# Designing a minibinder for a YD repeat-containing protein

The target is a YD repeat-containing protein from Selenomonas ruminantium.

Target sequence: MKEINPDGLITTHTYDEQNQCIHTQDNLGGEVCYNYTKEGWLKEKKTKQSEGKWQVEACEYDYQGRVLRKTVNGQETRYWYKDDSPVPCAMRTPCGDEFRYEYDETILS

Starting binder sequence: QETREFTITFLVNNKKKKAKKKKSKKKKSKKKKVKLTLYVTYDKKKGIYIAEAPGYPLKIVKDSKQDLYNAIFEIIEEESPKILN

Predicted structure:
Amino acid sequence: MKEINPDGLITTHTYDEQNQCIHTQDNLGGEVCYNYTKEGWLKEKKTKQSEGKWQVEACEYDYQGRVLRKTVNGQETRYWYKDDSPVPCAMRTPCGDEFRYEYDETILS
Amino acid sequence: QETREFTITFLVNNKKKKAKKKKSKKKKSKKKKVKLTLYVTYDKKKGIYIAEAPGYPLKIVKDSKQDLYNAIFEIIEEESPKILN
Repeated sequence: MKEINPDGLITTHTYDEQNQCIHTQDNLGGEVCYNYTKEGWLKEKKTKQSEGKWQVEACEYDYQGRVLRKTVNGQETRYWYKDDSPVPCAMRTPCGDEFRYEYDETILS
Repeated sequence: QETREFTITFLVNNKKKKAKKKKSKKKKSKKKKVKLTLYVTYDKKKGIYIAEAPGYPLKIVKDSKQDLYNAIFEIIEEESPKILN
């Protein structure tokens, strides 16, 4: 579908049968392609950088839908989770740096 | 209203470069501990969660605890590499 923004940008969106956006294109040459897992989680996003050049972002998920790995143009970030926490307890960047996170809540009132 | 202190402790290992093998001296990983403290308030009247960091112009407002924690981690992920510099 075609959208005209106040700044004159014209953006066109295409959707799959589950009403998920699979393609976006604008009148300035911008283009994004999306695809999804069976569960509806974003599996891959391709963003046009220039003619013939694309930034590819991909995600892998566990059975609960938490992101285990995110790859941007071959650069992988990994995430680890503890129990059913929706946020990672550890992360490893593409350059190999590792971060661990401990979350503590204290009631103050 | 109910306010909670949410403390996130970062345990940062040094970059893992493959040490050229074979030195009896084990290269130590340096660990840095950084604490990020957020104050999370649940406003029962409005049904919202509010997270703020002291001395930082950051305010996160979400309708659920799940959405709040997701937003907090996006910030943590963005800020984690900066700690190594």

All structures and binding effects described here are computed, and none is measured.

## Step 1

The starting binder, our first working design, receives p.Glu2Ile and p.Phe73Pro. Glu2, in its first strand, grazes target Ile107, while Phe73, in its helix, rests against target Tyr79, Pro88 and Tyr101.

As far as predicted binding goes, the pair is highly detrimental. No reliable bound arrangement emerges. Proline removes an aromatic ring and a backbone hydrogen-bond donor, so a disrupted helix is a plausible cause.

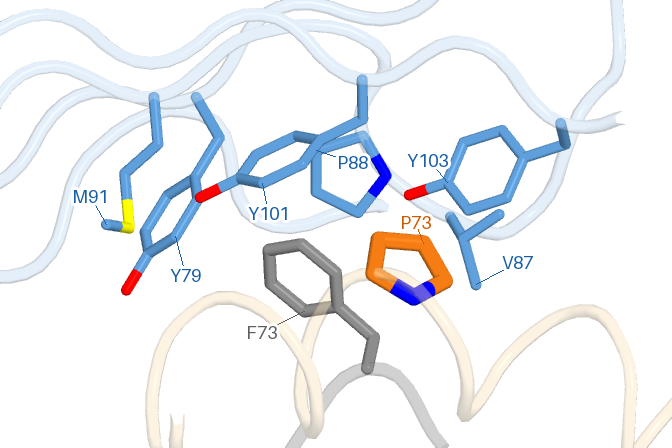
The p.Phe73Pro variant laid onto the earlier pose near target Tyr79, Pro88 and Tyr101, with the old side chain gray, the new one orange and target residues blue. Each close-up shows one of several predicted models, with close polar atoms joined by dashes; some don't hold up in repeat predictions, and the text doesn't count them.

## Step 2

The replacements are p.Thr7Asn and p.Ser80Leu. Strand residue Thr7 pairs its backbone with target Asp104. Helix residue Ser80 touches target Phe99 and hydrogen-bonds to Tyr101.

The binder bearing both is predicted to stick less well than the working design. It shifts, and Asn7 merely brushes target Glu102. Leu80 still meets Phe99 but has no hydroxyl for Tyr101. Either lost hydrogen bond could matter.

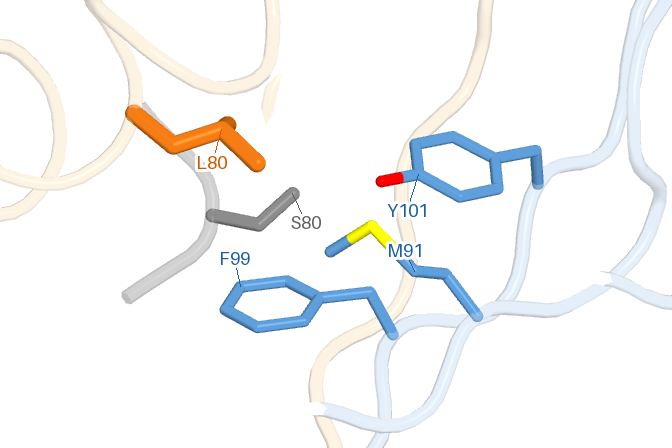
The p.Ser80Leu site with target Met91, Phe99 and Tyr101.

## Step 3

This step combines p.Arg4Tyr and p.Phe73Met. Strand residue Arg4 forms a salt bridge with target Glu105 and leans on Ile107; Phe73 occupies the target's Tyr79, Pro88 and Tyr101 patch.

The prediction is a large regression from the working design, with no dependable pose to inspect. Tyrosine lacks arginine's charge, and flexible methionine lacks phenylalanine's flat face, but their effects cannot be separated.

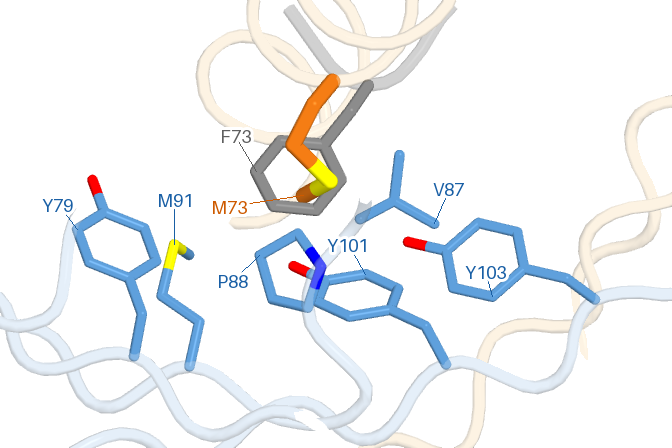
The p.Phe73Met site with target Tyr79, Pro88 and Tyr101.

## Step 4

The first strand receives p.Glu5Leu, p.Thr7Arg and p.Asn14Asp. Glu5 pairs with the backbone of target Thr106 and touches Leu108, Thr7 pairs with target Asp104, and Asn14 has no lasting contact.

In terms of predicted binding, this is neither a gain nor a loss, and the working design stands. Leu5 and Arg7 keep the same contacts, and Asp14 adds none. Backbone hydrogen bonds can form with many side chains, which probably explains the tolerance.

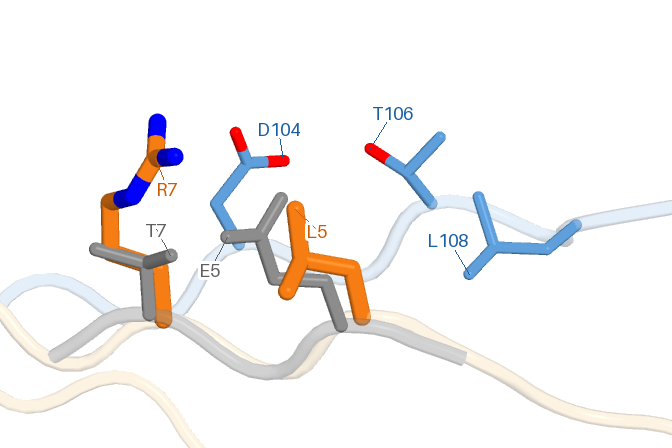
The p.Glu5Leu and p.Thr7Arg sites with target Asp104, Thr106 and Leu108.

## Step 5

Next come p.Glu5Lys and p.Phe6Tyr. Glu5 contacts target Thr106 and Leu108, and its strand neighbor Phe6 lies against target Tyr103 and Glu105.

The computed effect on binding is an improvement, and this variant becomes the working design. The strand slides two residues along the target: Lys5 pairs with target Leu108 and Ser109, and Thr7 with target Thr106. Tyr6 touches Glu105, while Arg4 loses its salt bridge. A positive charge may suit this acidic target strand, though neither replacement is tested alone.

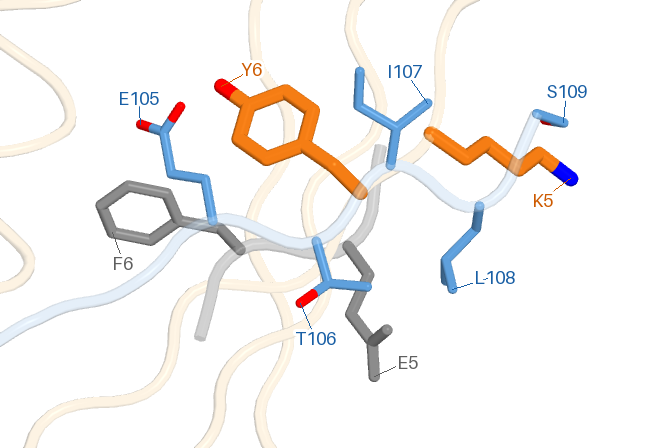
The p.Glu5Lys and p.Phe6Tyr sites with target Glu105 through Ser109, the old binder laid onto the new pose.

## Step 6

The replacements are p.Asn14Ala in the strand and p.Leu84His in the helix. In the current pose, Asn14 touches target Phe99, and Leu84 touches target Asp97 and Phe99.

In short, binding is likely unchanged, so the working design stays. Neither new residue holds a steady contact, suggesting that these interactions are dispensable. The strand also slips back toward its original alignment, so the slide alone may not explain the gain in step 5.

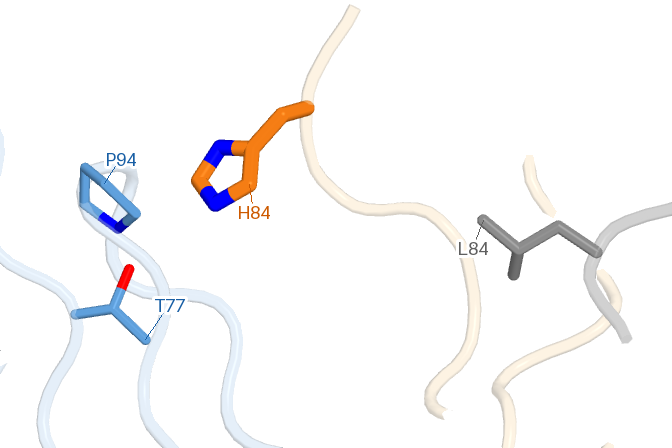
The p.Leu84His site with target Thr77 and Pro94, the old binder laid onto the new pose.

## Step 7

Here p.Ile8Thr accompanies p.Phe73Leu. Strand residue Ile8 lightly touches target Tyr103, Asp104 and Glu105, and Phe73 sits in its largely aromatic patch.

For predicted binding, the combination is detrimental. In a shifted pose, Thr8 meets target Val87 and Tyr101, while Leu73 contacts target Val67, Tyr79 and Pro88 but not Tyr101. Leucine may fill the patch less well than a ring, or polar threonine may suit its nonpolar neighbors poorly.

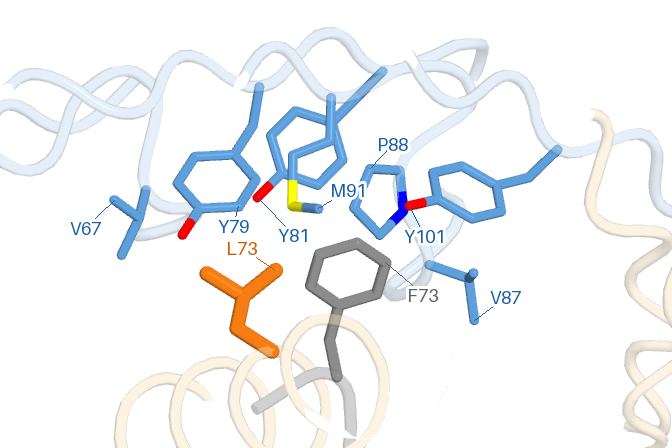
The p.Phe73Leu site with target Val67, Tyr79, Pro88 and Tyr101.

## Step 8

This variant carries p.Arg4Pro and p.Glu77Leu. Arg4 now only skims target Ser109. Helix residue Glu77 forms a salt bridge with target Lys70, hydrogen-bonds to Tyr79 and lies against Tyr79 and Met91.

The modelled binder holds the target far less well than the working design. Leu77 touches target Tyr79, Pro88, Met91 and Tyr101 but loses both polar interactions, and Pro4 just reaches target Ile107. Extra nonpolar contact apparently cannot offset the lost carboxylate, proline's strain on the strand, or both.

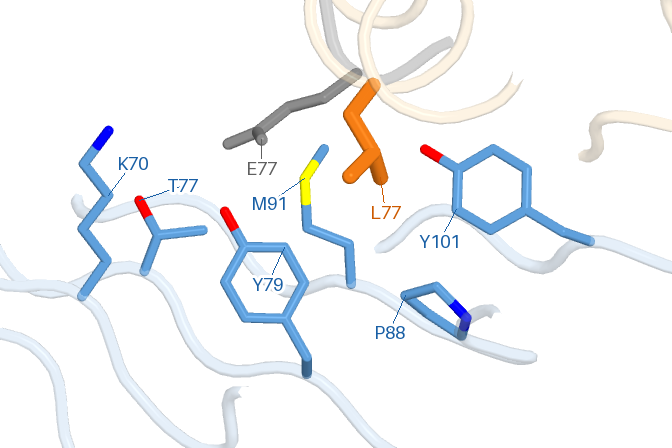
The p.Glu77Leu site with target Lys70, Tyr79, Pro88, Met91 and Tyr101.

## Step 9

The replacements are p.Ile8Val and p.Phe73Tyr. Ile8 grazes target residues 103 to 105, and Phe73 nestles among target Tyr79, Pro88 and Tyr101.

The model gives a large regression from the working design and no trustworthy placement of the binder. Valine removes only a methylene group. Tyrosine adds a hydroxyl that may be costly to bury in a snug patch, although this pair cannot establish that.

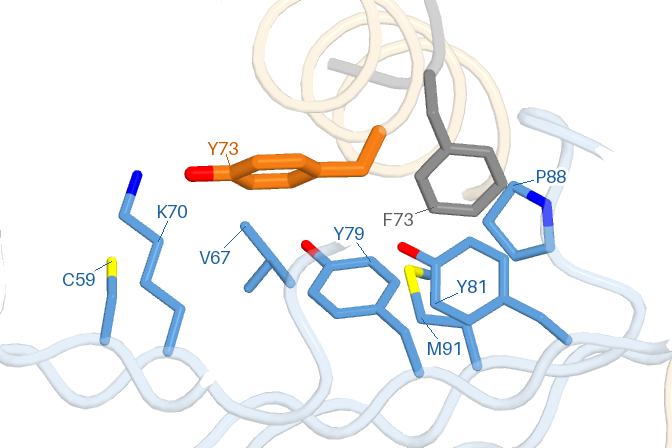
The p.Phe73Tyr site with target Val67, Lys70, Tyr79 and Pro88.

## Step 10

Now p.Tyr6Phe restores an original residue, alongside p.Leu84Trp. Tyr6 rests on target Glu105, and Leu84 on target Asp97 and Phe99.

In terms of predicted binding, this is a major setback. The strand returns to its original alignment, Phe6 still touches Glu105, and Trp84 scarcely reaches Phe99. Since histidine was tolerated without Leu84's contacts, tryptophan's bulk or the missing Tyr6 hydroxyl is a likelier cause than lost packing.

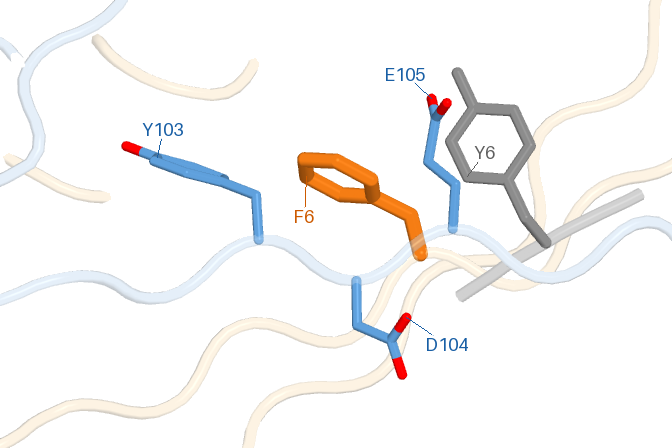
The p.Tyr6Phe site with target Tyr103, Asp104 and Glu105, the old binder laid onto the new pose.

## Step 11

This step introduces p.Thr3Ile, p.Leu11Tyr and p.Gln66Lys. In the strand, Thr3 has no steady partner and Leu11 pairs with the backbone of target Glu102. Helix residue Gln66 touches target Arg66 and Pro86, hydrogen-bonding to the latter's backbone.

The predicted effect on binding is an improvement, and all three are carried forward. The original strand alignment returns, restoring Arg4's salt bridge to target Glu105. Ile3 pairs with and lies against target Leu108. Tyr11 pairs with target Arg100, rests across Arg100 and Glu102, and hydrogen-bonds to Glu102. Lys66 makes no lasting contact. The gain plausibly comes from side chains that reinforce backbone pairing.

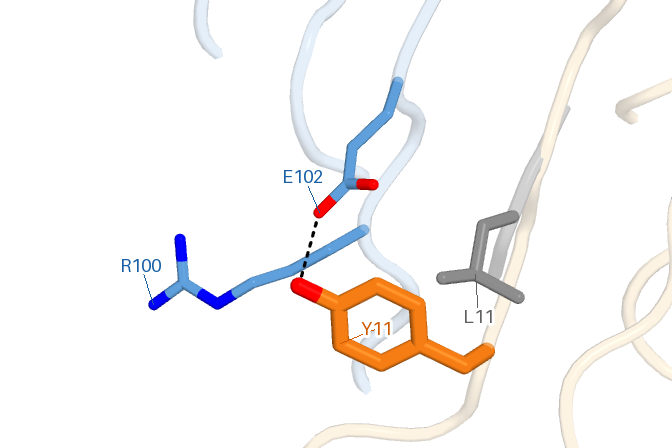
The p.Leu11Tyr site with target Arg100 and Glu102, the old binder laid onto the new pose.

## Step 12

The replacements are p.Gln1Asn and p.Phe10Ile. Gln1, at the binder's tip, has no steady contact, and strand residue Phe10 touches target Tyr101.

In brief, binding is likely better, and this becomes the working design. Ile10 reaches both Phe99 and Tyr101 of the target. Asn1 brushes target Ser109, to which Ile3 gains a backbone hydrogen bond. Isoleucine favors strands and may fit the two rings better, though Asn1 could contribute.

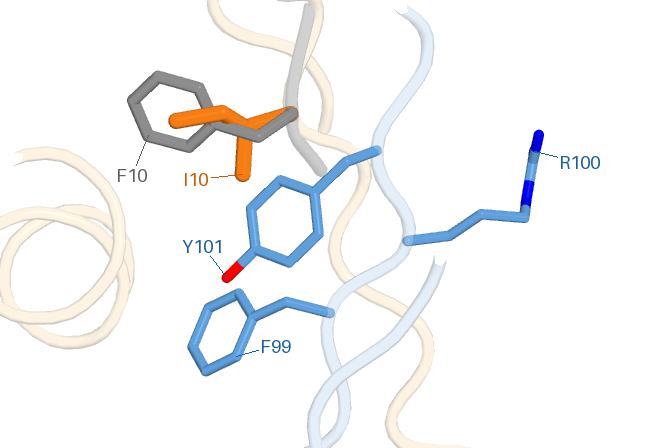
The p.Phe10Ile site with target Phe99, Arg100 and Tyr101.

## Step 13

The strand receives p.Thr7Leu and p.Val12Ala. Thr7 again pairs with target Asp104, and Val12 touches target Phe99.

As far as predicted binding goes, the pair is neutral and is not adopted. Leu7 and Ala12 preserve those contacts. Binder Lys15 gains contacts with target Gly96 and Asp97, while Ile10 loses Phe99. As in step 4, position 7 seems to contribute mainly its backbone.

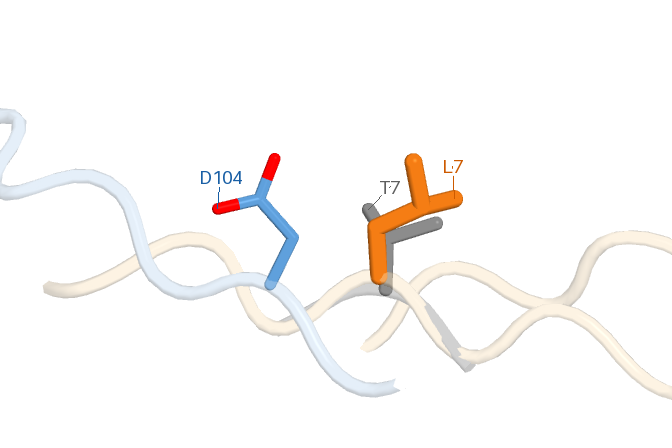
The p.Thr7Leu site with target Asp104.

## Step 14

This step joins p.Tyr6Arg with p.Tyr69Trp. Tyr6 lies against target Tyr103 and Glu105, while helix residue Tyr69 touches Glu105 and hydrogen-bonds to it.

The binder bearing both is expected to stick less well than the working design. Arg6 gains a salt bridge to Glu105 but leaves Tyr103. Trp69 moves onto target Val87 and Tyr103, giving up the hydrogen bond. A new charge pair evidently need not compensate for two tyrosines.

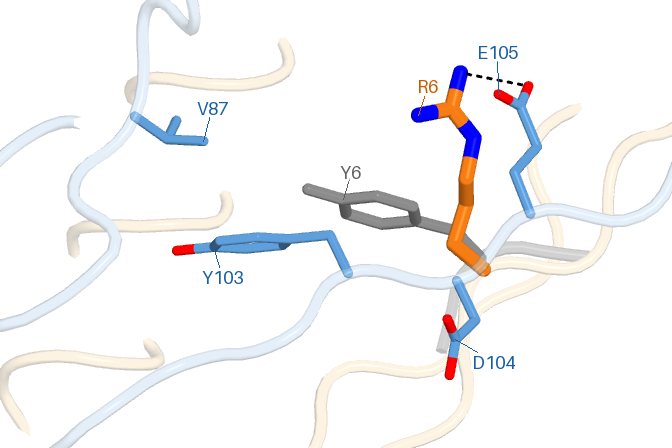
The p.Tyr6Arg site with target Val87, Tyr103 and Glu105.

## Step 15

The replacements are p.Asn1Tyr, p.Ile3Val and p.Arg4Pro. Asn1 grazes target Ser109, Ile3 holds target Leu108 and Ser109, and Arg4 touches target Ile107 and forms its salt bridge with Glu105.

The prediction is a large regression from the working design. Tyr1 and Val3 have no steady contacts, and Pro4 only skims target Thr106 and Ile107. Proline, also present in step 8, probably distorts this end of the strand as well as removing the charge.

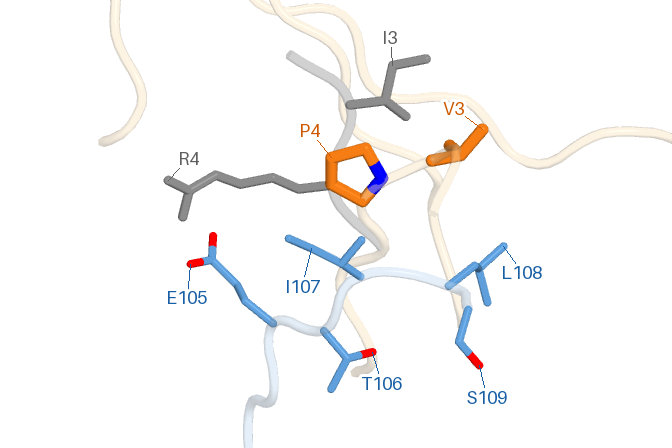
The p.Arg4Pro and p.Ile3Val sites with target Glu105 through Ser109.

## Step 16

The strand receives p.Ile8Val and p.Asn14Ser. Ile8 rests on target Tyr103, and Asn14 has no regular partner.

In terms of predicted binding, this is neither a gain nor a loss, and the working design stays. Val8 keeps the Tyr103 contact, and Ser14 adds none. Valine's tolerance here points to p.Phe73Tyr as the likelier cause in step 9, although the background differs.

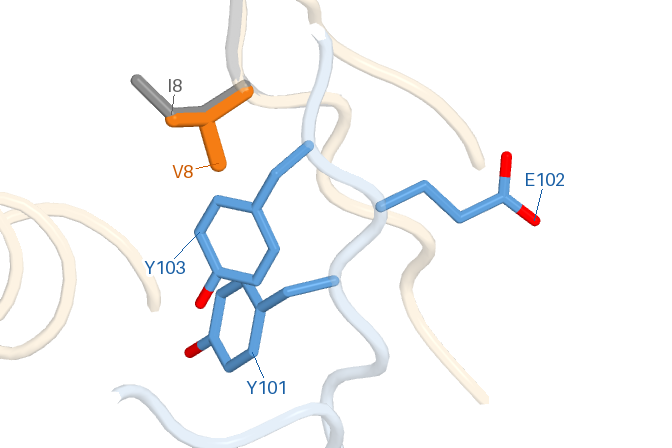
The p.Ile8Val site with target Tyr101, Glu102 and Tyr103.

## The resulting design

The best design is that of step 12, carrying p.Gln1Asn, p.Thr3Ile, p.Glu5Lys, p.Phe6Tyr, p.Phe10Ile, p.Leu11Tyr and p.Gln66Lys. It is predicted to bind far better than the starting binder, with a confidently modelled interface.

Final binder sequence: NEIRKYTITIYVNNKKKKAKKKKSKKKKSKKKKVKLTLYVTYDKKKGIYIAEAPGYPLKIVKDSKKDLYNAIFEIIEEESPKILN

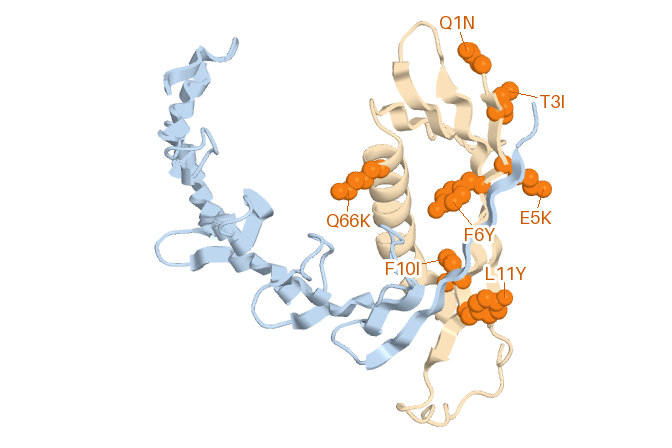
The whole final complex, target pale blue and binder pale orange, with side chains that differ from the start as orange spheres.

## What this target wants from a binder

The predictions favor a binder strand, residues 3 to 13, paired along target Glu98 to Leu108. They favor nonpolar Ile3 against target Leu108, positive Arg4 and aromatic Tyr6 beside target Glu105, branched Ile10 against target Phe99 and Tyr101, and Tyr11 across target Arg100 and Glu102. Binder position 14 is permissive, position 7 accepts arginine or leucine, and positions 8 and 12 accept somewhat smaller nonpolar residues.

In the binder's helix, they favor phenylalanine at 73, since every variant replacing it fares worse. Around it belong polar side chains with specific partners: Tyr69 for target Glu105, Glu77 for target Lys70 and Tyr79, and small Ser80 for target Tyr101.

The predictions argue against proline in the pairing strand or helix, trading those polar side chains for greasier ones, and possibly a bulky residue at binder position 84. Because the replacements come in groups, each single-position preference remains an inference.